The binder covers a patch of a bacterial GIY-YIG domain-containing protein formed by beta strands, nearby helices and the loop at the C-terminal end. The surface mixes exposed aromatic rings and leucines with acidic and polar side chains. The binder is a nanobody that reaches it mostly through CDR3.

Target sequence: MANRTYYVYLLSNKSGSVLYVGVTNDLQRRVLEHKSGYNPGSFTSRYKVHKLVWWEELPSPEEAIAREKQLKGGSRARKVQLIQAHNPQWLDLSQGWYD

Starting nanobody: QVQLVESGGGSVQAGGSLRLSCAASGNISGISIMGWFRQAPGKEREGVAALDTASGSTYYADSVKGRFTVSLDNAKNTVYLQMNSLKPEDTALYYCAALFGRGRLSEEVFRFFAYWGQGTQVTVSA

All structures and outcomes here come from computer prediction rather than measurement, so real binding may differ. Numbering is sequential along each chain, not by an antibody scheme. Each mutant is made from the running best, initially the starting nanobody, and compared with it.

## Mutant 1

We begin with glutamine in place of Ser29, methionine in place of Arg111 and tryptophan in place of Tyr115. On the target, Ser29 in CDR1 grazes Pro88. In CDR3, Arg111 forms a salt bridge with Asp26 and hydrogen bonds with Gln28, while Tyr115 rests on Leu91 and hydrogen-bonds to Gln95.

This variant is predicted to bind less favorably than the running best and is dropped. Its pose is uncertain. Lost polar contacts could contribute, but the three changes cannot be separated.

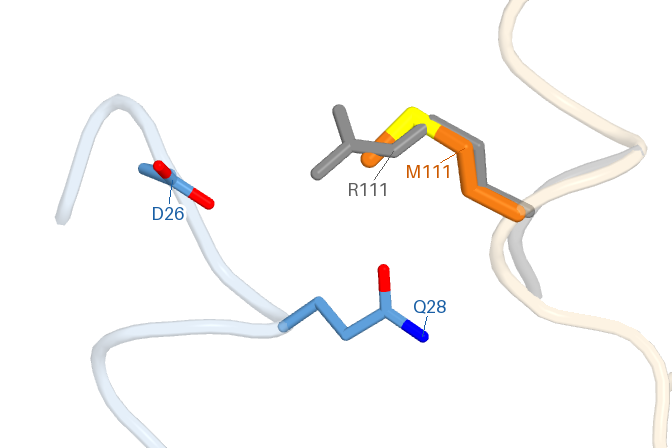
Methionine in place of Arg111 near Asp26 and Gln28, with the old side chain gray, the new one orange and target residues blue. The close-ups each come from a single predicted structure, whose polar contacts are dashed; the description keeps to bonds found in a majority of the models.

## Mutant 2

Next come arginine in place of Leu99, tyrosine in place of Phe113 and methionine in place of Ala114, all in CDR3. Leu99 leans on the target's Trp55, while the other two skim its C-terminal loop around Gln95.

As modeled, the combination appears to impair binding and is set aside. No dependable pose emerges. A charge at a hydrophobic contact is one possible cause.

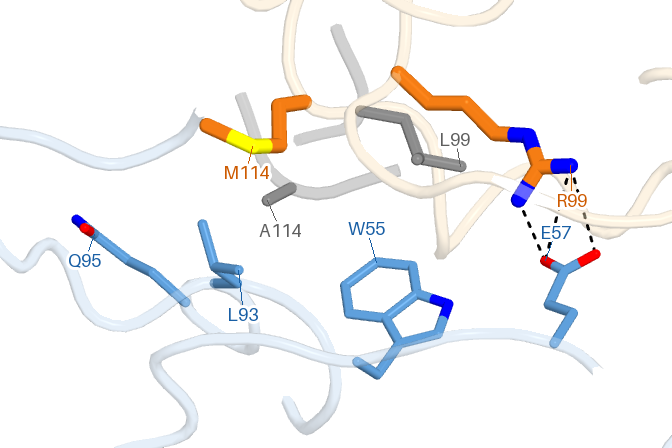
Methionine in place of Ala114 and arginine in place of Leu99, with target Trp55, Glu57, Leu93 and Gln95.

## Mutant 3

This mutant has isoleucine in place of Phe112. The CDR3 phenylalanine nestles among the target's Tyr7, Leu27, Gln28, Trp55 and Trp97, with a backbone hydrogen bond to Trp97.

With this change, predicted binding is greatly reduced, so phenylalanine stays. The complex cannot be placed reliably. Isoleucine is also hydrophobic, which suggests that this aromatic pocket needs the size and flatness of a ring.

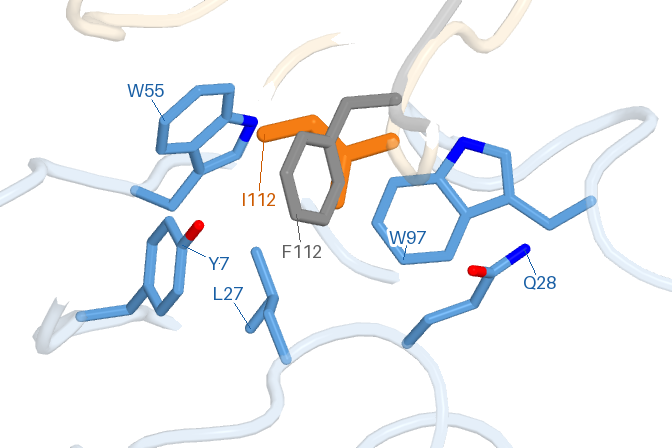
Isoleucine in place of Phe112 among target Tyr7, Leu27, Gln28, Trp55 and Trp97.

## Mutant 4

Here we have methionine in place of Arg104, a CDR3 residue that lies against the target's Glu57 and makes a backbone hydrogen bond to it.

The variant is expected to bind far less favorably and is discarded. Its contacts are unresolved, but removing a positive charge beside a glutamate may be costly.

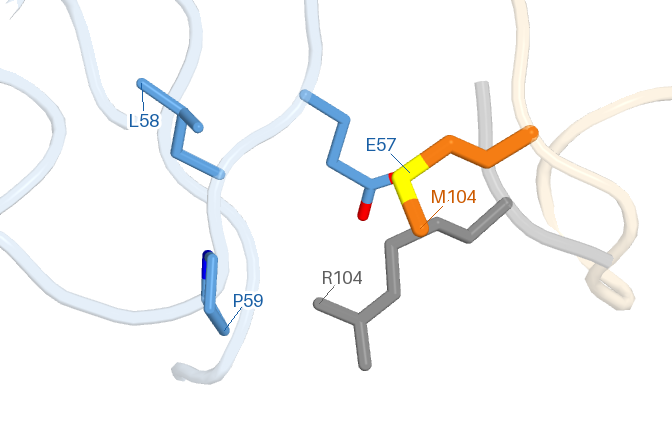
Methionine in place of Arg104 near target Glu57, Leu58 and Pro59.

## Mutant 5

The change is lysine in place of Arg102. This CDR3 residue pairs backbone to backbone with the target's Trp55 and Glu57, much like an extra beta strand, and touches Glu56.

In the model, lysine appears to impair binding and is not kept. The pose is unclear. Since lysine retains the charge, charge alone seems insufficient here.

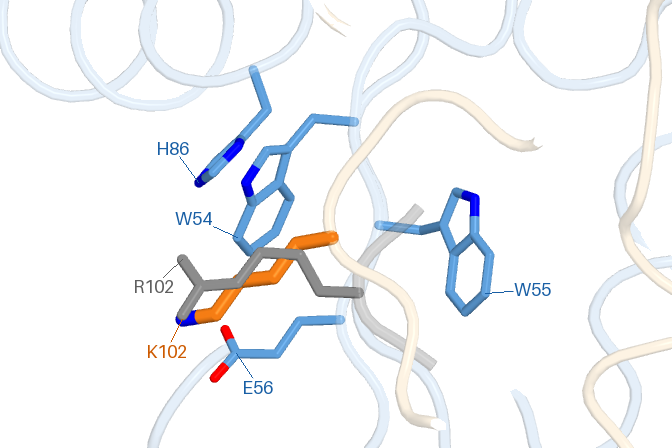
Lysine in place of Arg102 beside target Trp54, Trp55, Glu56 and His86.

## Mutant 6

Now it is asparagine in place of Arg102, at the same pairing with the target's strand.

Binding is predicted to be reduced, and arginine remains. Again the geometry is unsettled. A short polar side chain may cover the strand poorly, and asparagine tends to disfavor extended backbones.

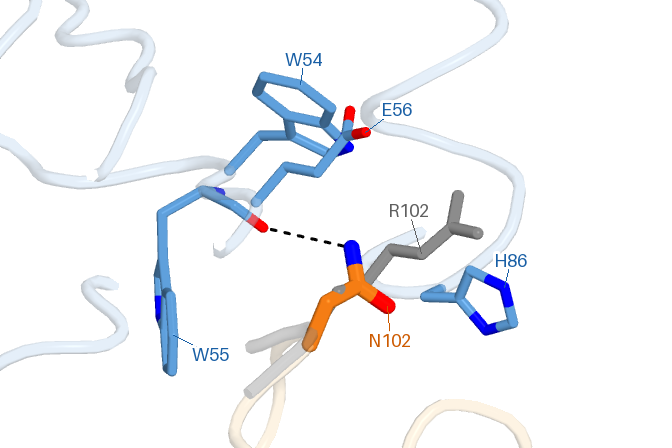
Asparagine in place of Arg102 beside target Trp54, Trp55, Glu56 and His86.

## Mutant 7

This one puts valine in place of Phe113, which only brushes the target's Gln95 and Trp97.

In simulations of the complex, it is predicted to bind less favorably than the running best and is dropped. No trustworthy pose results, and such faint original contacts do not explain the loss. The ring might help support CDR3 itself.

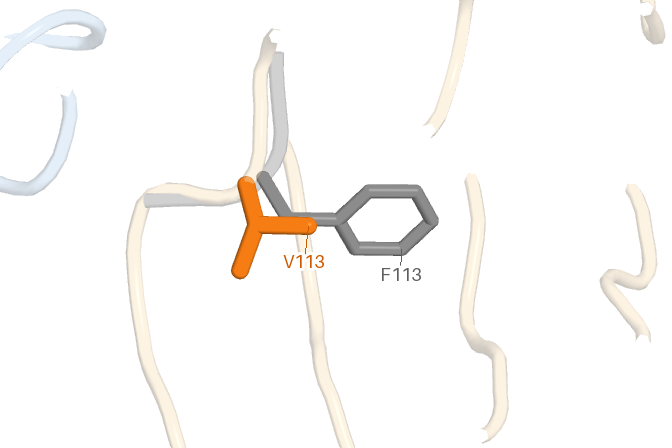
Valine in place of Phe113, with no target residue near enough to draw.

## Mutant 8

The changes are histidine in place of Arg104, valine in place of Phe112 and asparagine in place of Tyr115. The old residues meet the target at Glu57, the aromatic pocket, and Leu91 and Gln95, respectively.

The modeled trio appears to impair binding severely and is rejected. Its placement is uncertain. Positions 104 and 112 have each been sensitive alone, so either could contribute.

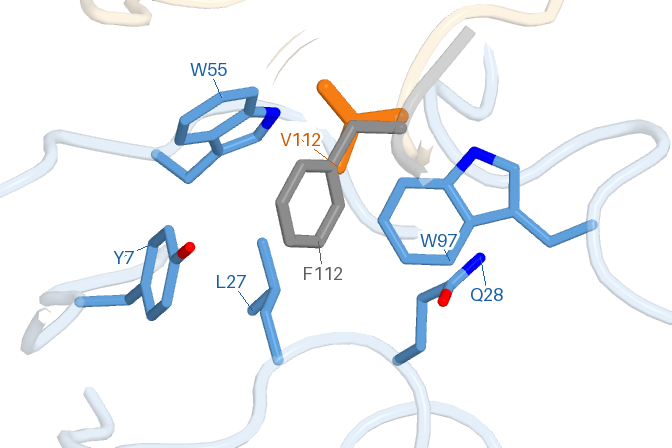
Valine in place of Phe112 among target Tyr7, Leu27, Gln28, Trp55 and Trp97.

## Mutant 9

Here there is methionine in place of Phe100, whose ring in CDR3 lies across the target's Leu91 and Leu93.

With methionine, computed binding is reduced, so the ring stays. The new contacts cannot be read reliably, but a flexible chain probably covers two leucines less well.

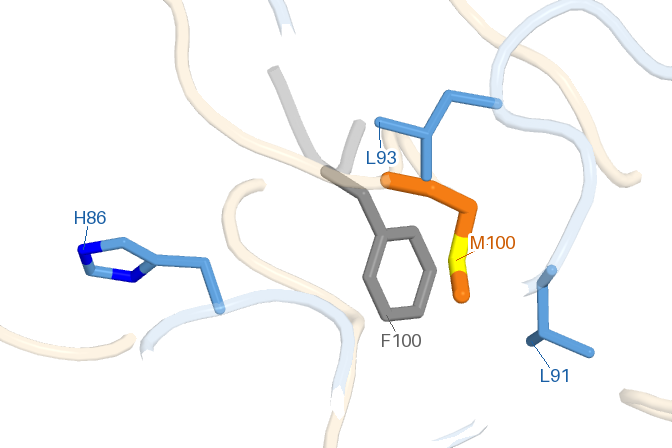
Methionine in place of Phe100 near target His86, Leu91 and Leu93.

## Mutant 10

This mutant has arginine in place of Glu108, a CDR3 residue with no lasting target contact.

It is predicted to bind more favorably and becomes the running best. Arg108 touches the target's Thr5 and forms a salt bridge with Glu57, so the charge reversal likely turns repulsion into attraction. Elsewhere, the binder's Arg102 gains contact with the target's His86, while Arg111 gives up its salt bridge to Asp26 and one hydrogen bond to Gln28.

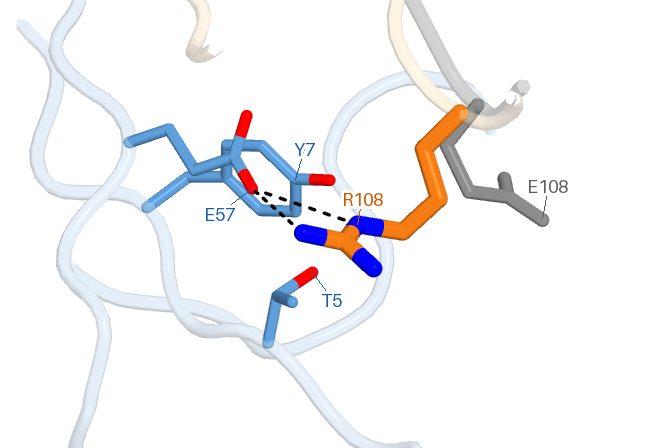
Arginine in place of Glu108 with target Thr5, Tyr7 and Glu57.

## Mutant 11

Next are tyrosine in place of Arg102, asparagine in place of Gly103 and glycine in place of Phe113. Arg102 pairs with the target's strand and now hydrogen-bonds to its His86. Gly103 grazes Trp55 and Glu57, and Phe113 skims the target's C-terminal loop.

Together they appear to impair modeled binding sharply and are dropped. With no reliable pose, the cause is open, though removing the Phe113 ring was already unfavorable alone.

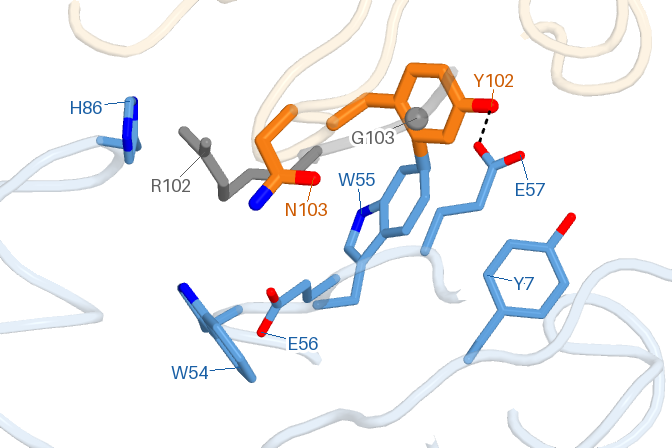
Tyrosine in place of Arg102 and asparagine in place of Gly103, along target Trp54 to Glu57 and near Tyr7 and His86.

## Mutant 12

This mutant combines aspartate in place of Arg102, threonine in place of Gly103 and glutamate in place of Tyr115. The first two sit along the target's strand. Tyr115 touches its Leu91 and Gln95 and now hydrogen-bonds to the backbone of Asp92.

Predicted binding is greatly reduced, and none is kept. The pose is doubtful, but two new negative charges near the target's Glu56, Glu57 and Asp92 could be repelled.

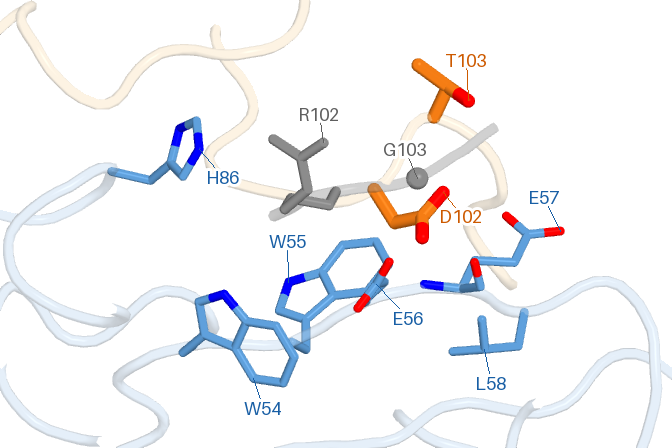
Aspartate in place of Arg102 and threonine in place of Gly103, overlaid on the earlier pose beside target Trp54 to Leu58 and His86.

## Mutant 13

Here we have threonine in place of Arg104, the residue lying against the target's Glu57.

The simulated variant is expected to bind less favorably, so arginine stays. Thr104 keeps the backbone hydrogen bond and adds another to Glu57, but no longer lies against it. As with methionine, the missing positive charge may matter, with the extra hydrogen bond perhaps softening the loss.

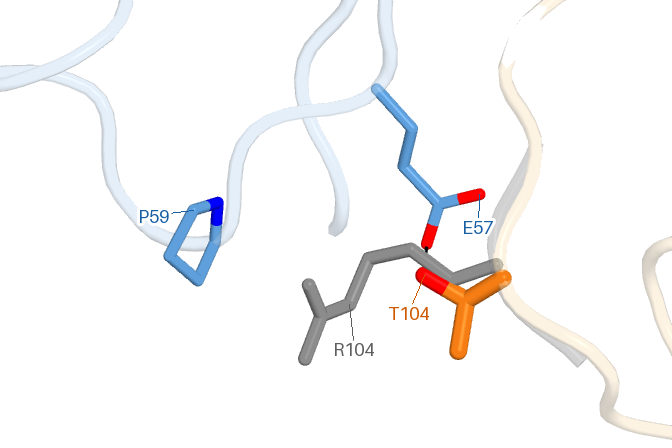
Threonine in place of Arg104 near target Glu57 and Pro59.

## Mutant 14

The changes are glutamate in place of Gly30, serine in place of Gly101 and serine in place of Arg108. On the target, Gly30 in CDR1 grazes His86, Gly101 in CDR3 grazes Trp55 and Leu93, and Arg108 bridges to Glu57.

In the model, they appear to impair binding heavily and are discarded. No clear pose forms. Losing the salt bridge is a plausible cause, as is crowding where the glycines were.

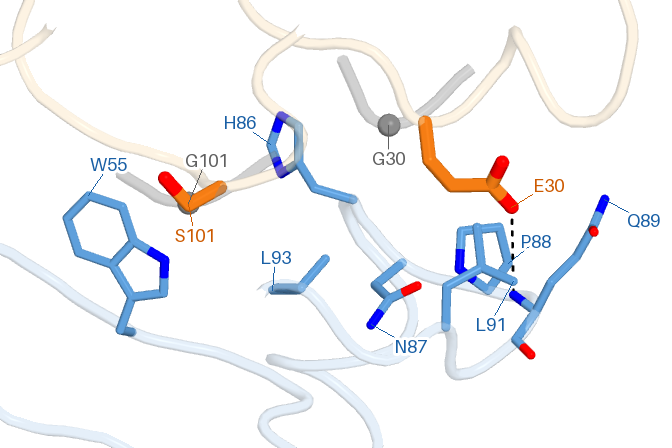
Glutamate in place of Gly30 and serine in place of Gly101, near target Trp55, His86 to Gln89, Leu91 and Leu93.

## Mutant 15

This one has only glutamine in place of Gly30, at the glancing contact with the target's His86.

Binding is expected to be reduced, and glycine stays. Gln30 hydrogen-bonds to the target's Asn87 and touches Pro88 and Gln89, so the contacts do not explain the result. CDR1 may depend on glycine's backbone freedom.

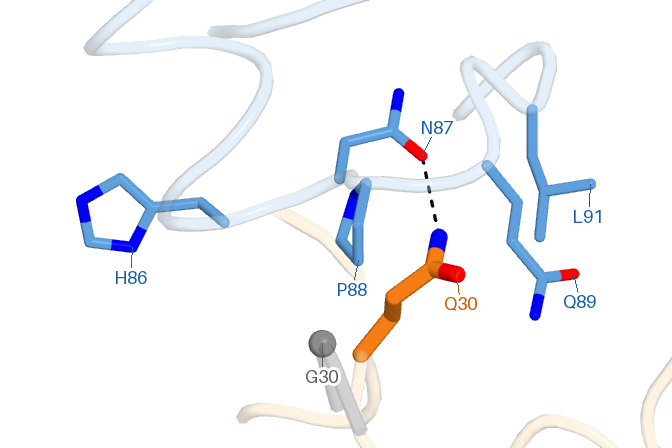
Glutamine in place of Gly30 beside target His86 to Gln89 and Leu91.

## Mutant 16

Now come isoleucine in place of Arg102, leucine in place of Gly103 and alanine in place of Val109. Arg102 meets the target's strand and His86, Gly103 skims Trp55 and Glu57, and Val109 in CDR3 has no persistent target contact.

This variant is predicted to bind more favorably, and all three changes enter the running best. Ile102 preserves the backbone pairing and touches the target's Trp54, Glu56 and His86, while Leu103 rests on Trp55 and Glu57. Ala109 stays clear of the target, and the binder's Arg104 no longer lies against Glu57. Isoleucine's liking for strands and the added hydrophobic cover may both help, though no change is isolated.

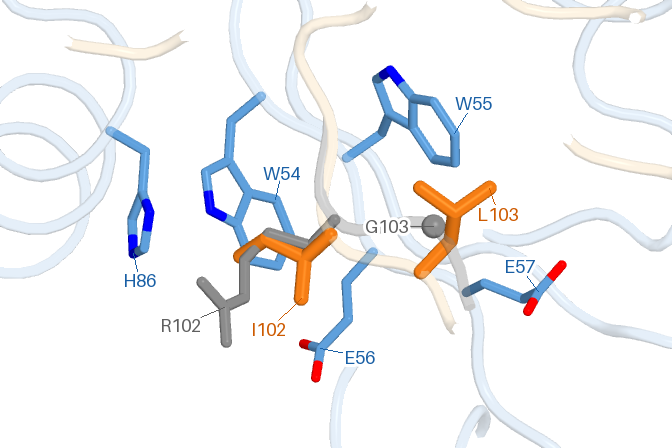
Isoleucine in place of Arg102 and leucine in place of Gly103, along target Trp54 to Glu57 and near His86.

## Mutant 17

The change is methionine in place of Leu103, which rests on the target's Trp55 and Glu57.

As modeled, it appears to enhance binding and is carried forward. Met103 touches the same two residues, and its unbranched chain may fit them more easily. The binder's Phe100 gains a backbone hydrogen bond to the target's His86, while Ile102 loses contact with that histidine and Arg108 loses a hydrogen bond to Thr5.

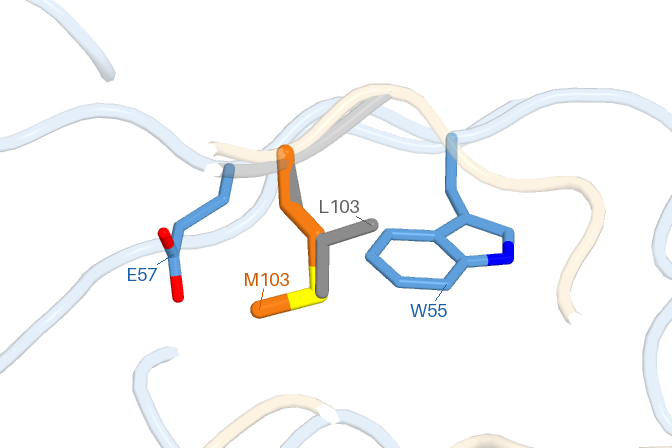
Methionine in place of Leu103 with target Trp55 and Glu57.

## Mutant 18

This mutant has leucine in place of Ser29, histidine in place of Gly101 and leucine in place of Phe112. On the target, Ser29 grazes Pro88, Gly101 brushes Trp55 and His86, and Phe112 fills the aromatic pocket.

Computed binding is greatly reduced, and the changes are dropped. The pose is unreliable. The result fits the earlier losses of the Phe112 ring, though the other changes could contribute.

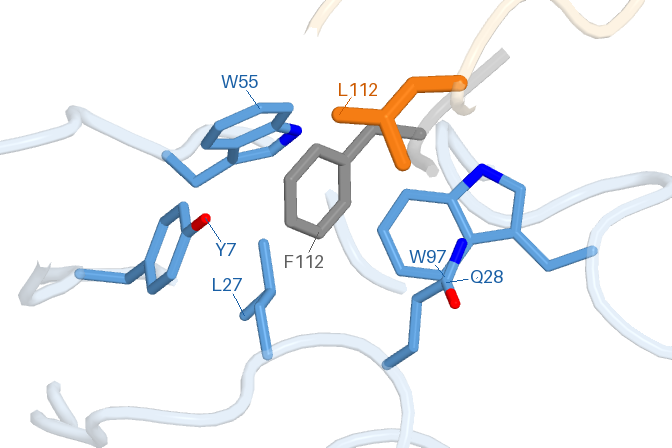
Leucine in place of Phe112 among target Tyr7, Leu27, Gln28, Trp55 and Trp97.

## What this target wants

The best design is mutant 17, carrying Ile102, Met103, Arg108 and Ala109. It is predicted to bind far better than the starting nanobody, with a confidently modeled interface.

Final nanobody: QVQLVESGGGSVQAGGSLRLSCAASGNISGISIMGWFRQAPGKEREGVAALDTASGSTYYADSVKGRFTVSLDNAKNTVYLQMNSLKPEDTALYYCAALFGIMRLSERAFRFFAYWGQGTQVTVSA

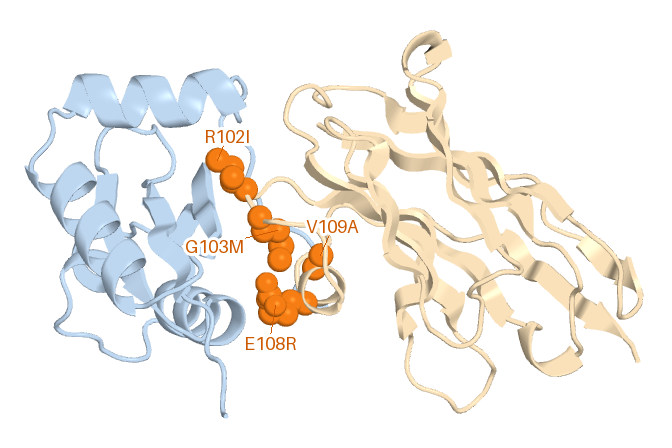
The final complex, with the target pale blue, the binder pale orange and the changed side chains as orange spheres.

The predictions favor two aromatic anchors on the binder: Phe112 in the pocket lined by the target's Tyr7, Leu27, Trp55 and Trp97, and Phe100 over its Leu91 and Leu93. They also favor backbone pairing between binder position 102 and the target's Trp55 and Glu57, with hydrophobic side chains alongside. Isoleucine works at 102 in combination, and methionine is preferred to leucine at 103. Near the target's Glu57, they favor arginine at binder positions 108 and 104.

The binder's Asn27, Leu99, Arg111, Tyr115 and framework Trp116 complete the interface, though none is tested alone. The predictions argue against replacing the rings at 100, 112 or 113 with aliphatic chains, putting lysine or asparagine at 102, or placing negative charge near the target's acidic strand. They also favor keeping Gly30, where a larger residue adds contacts yet lowers predicted binding.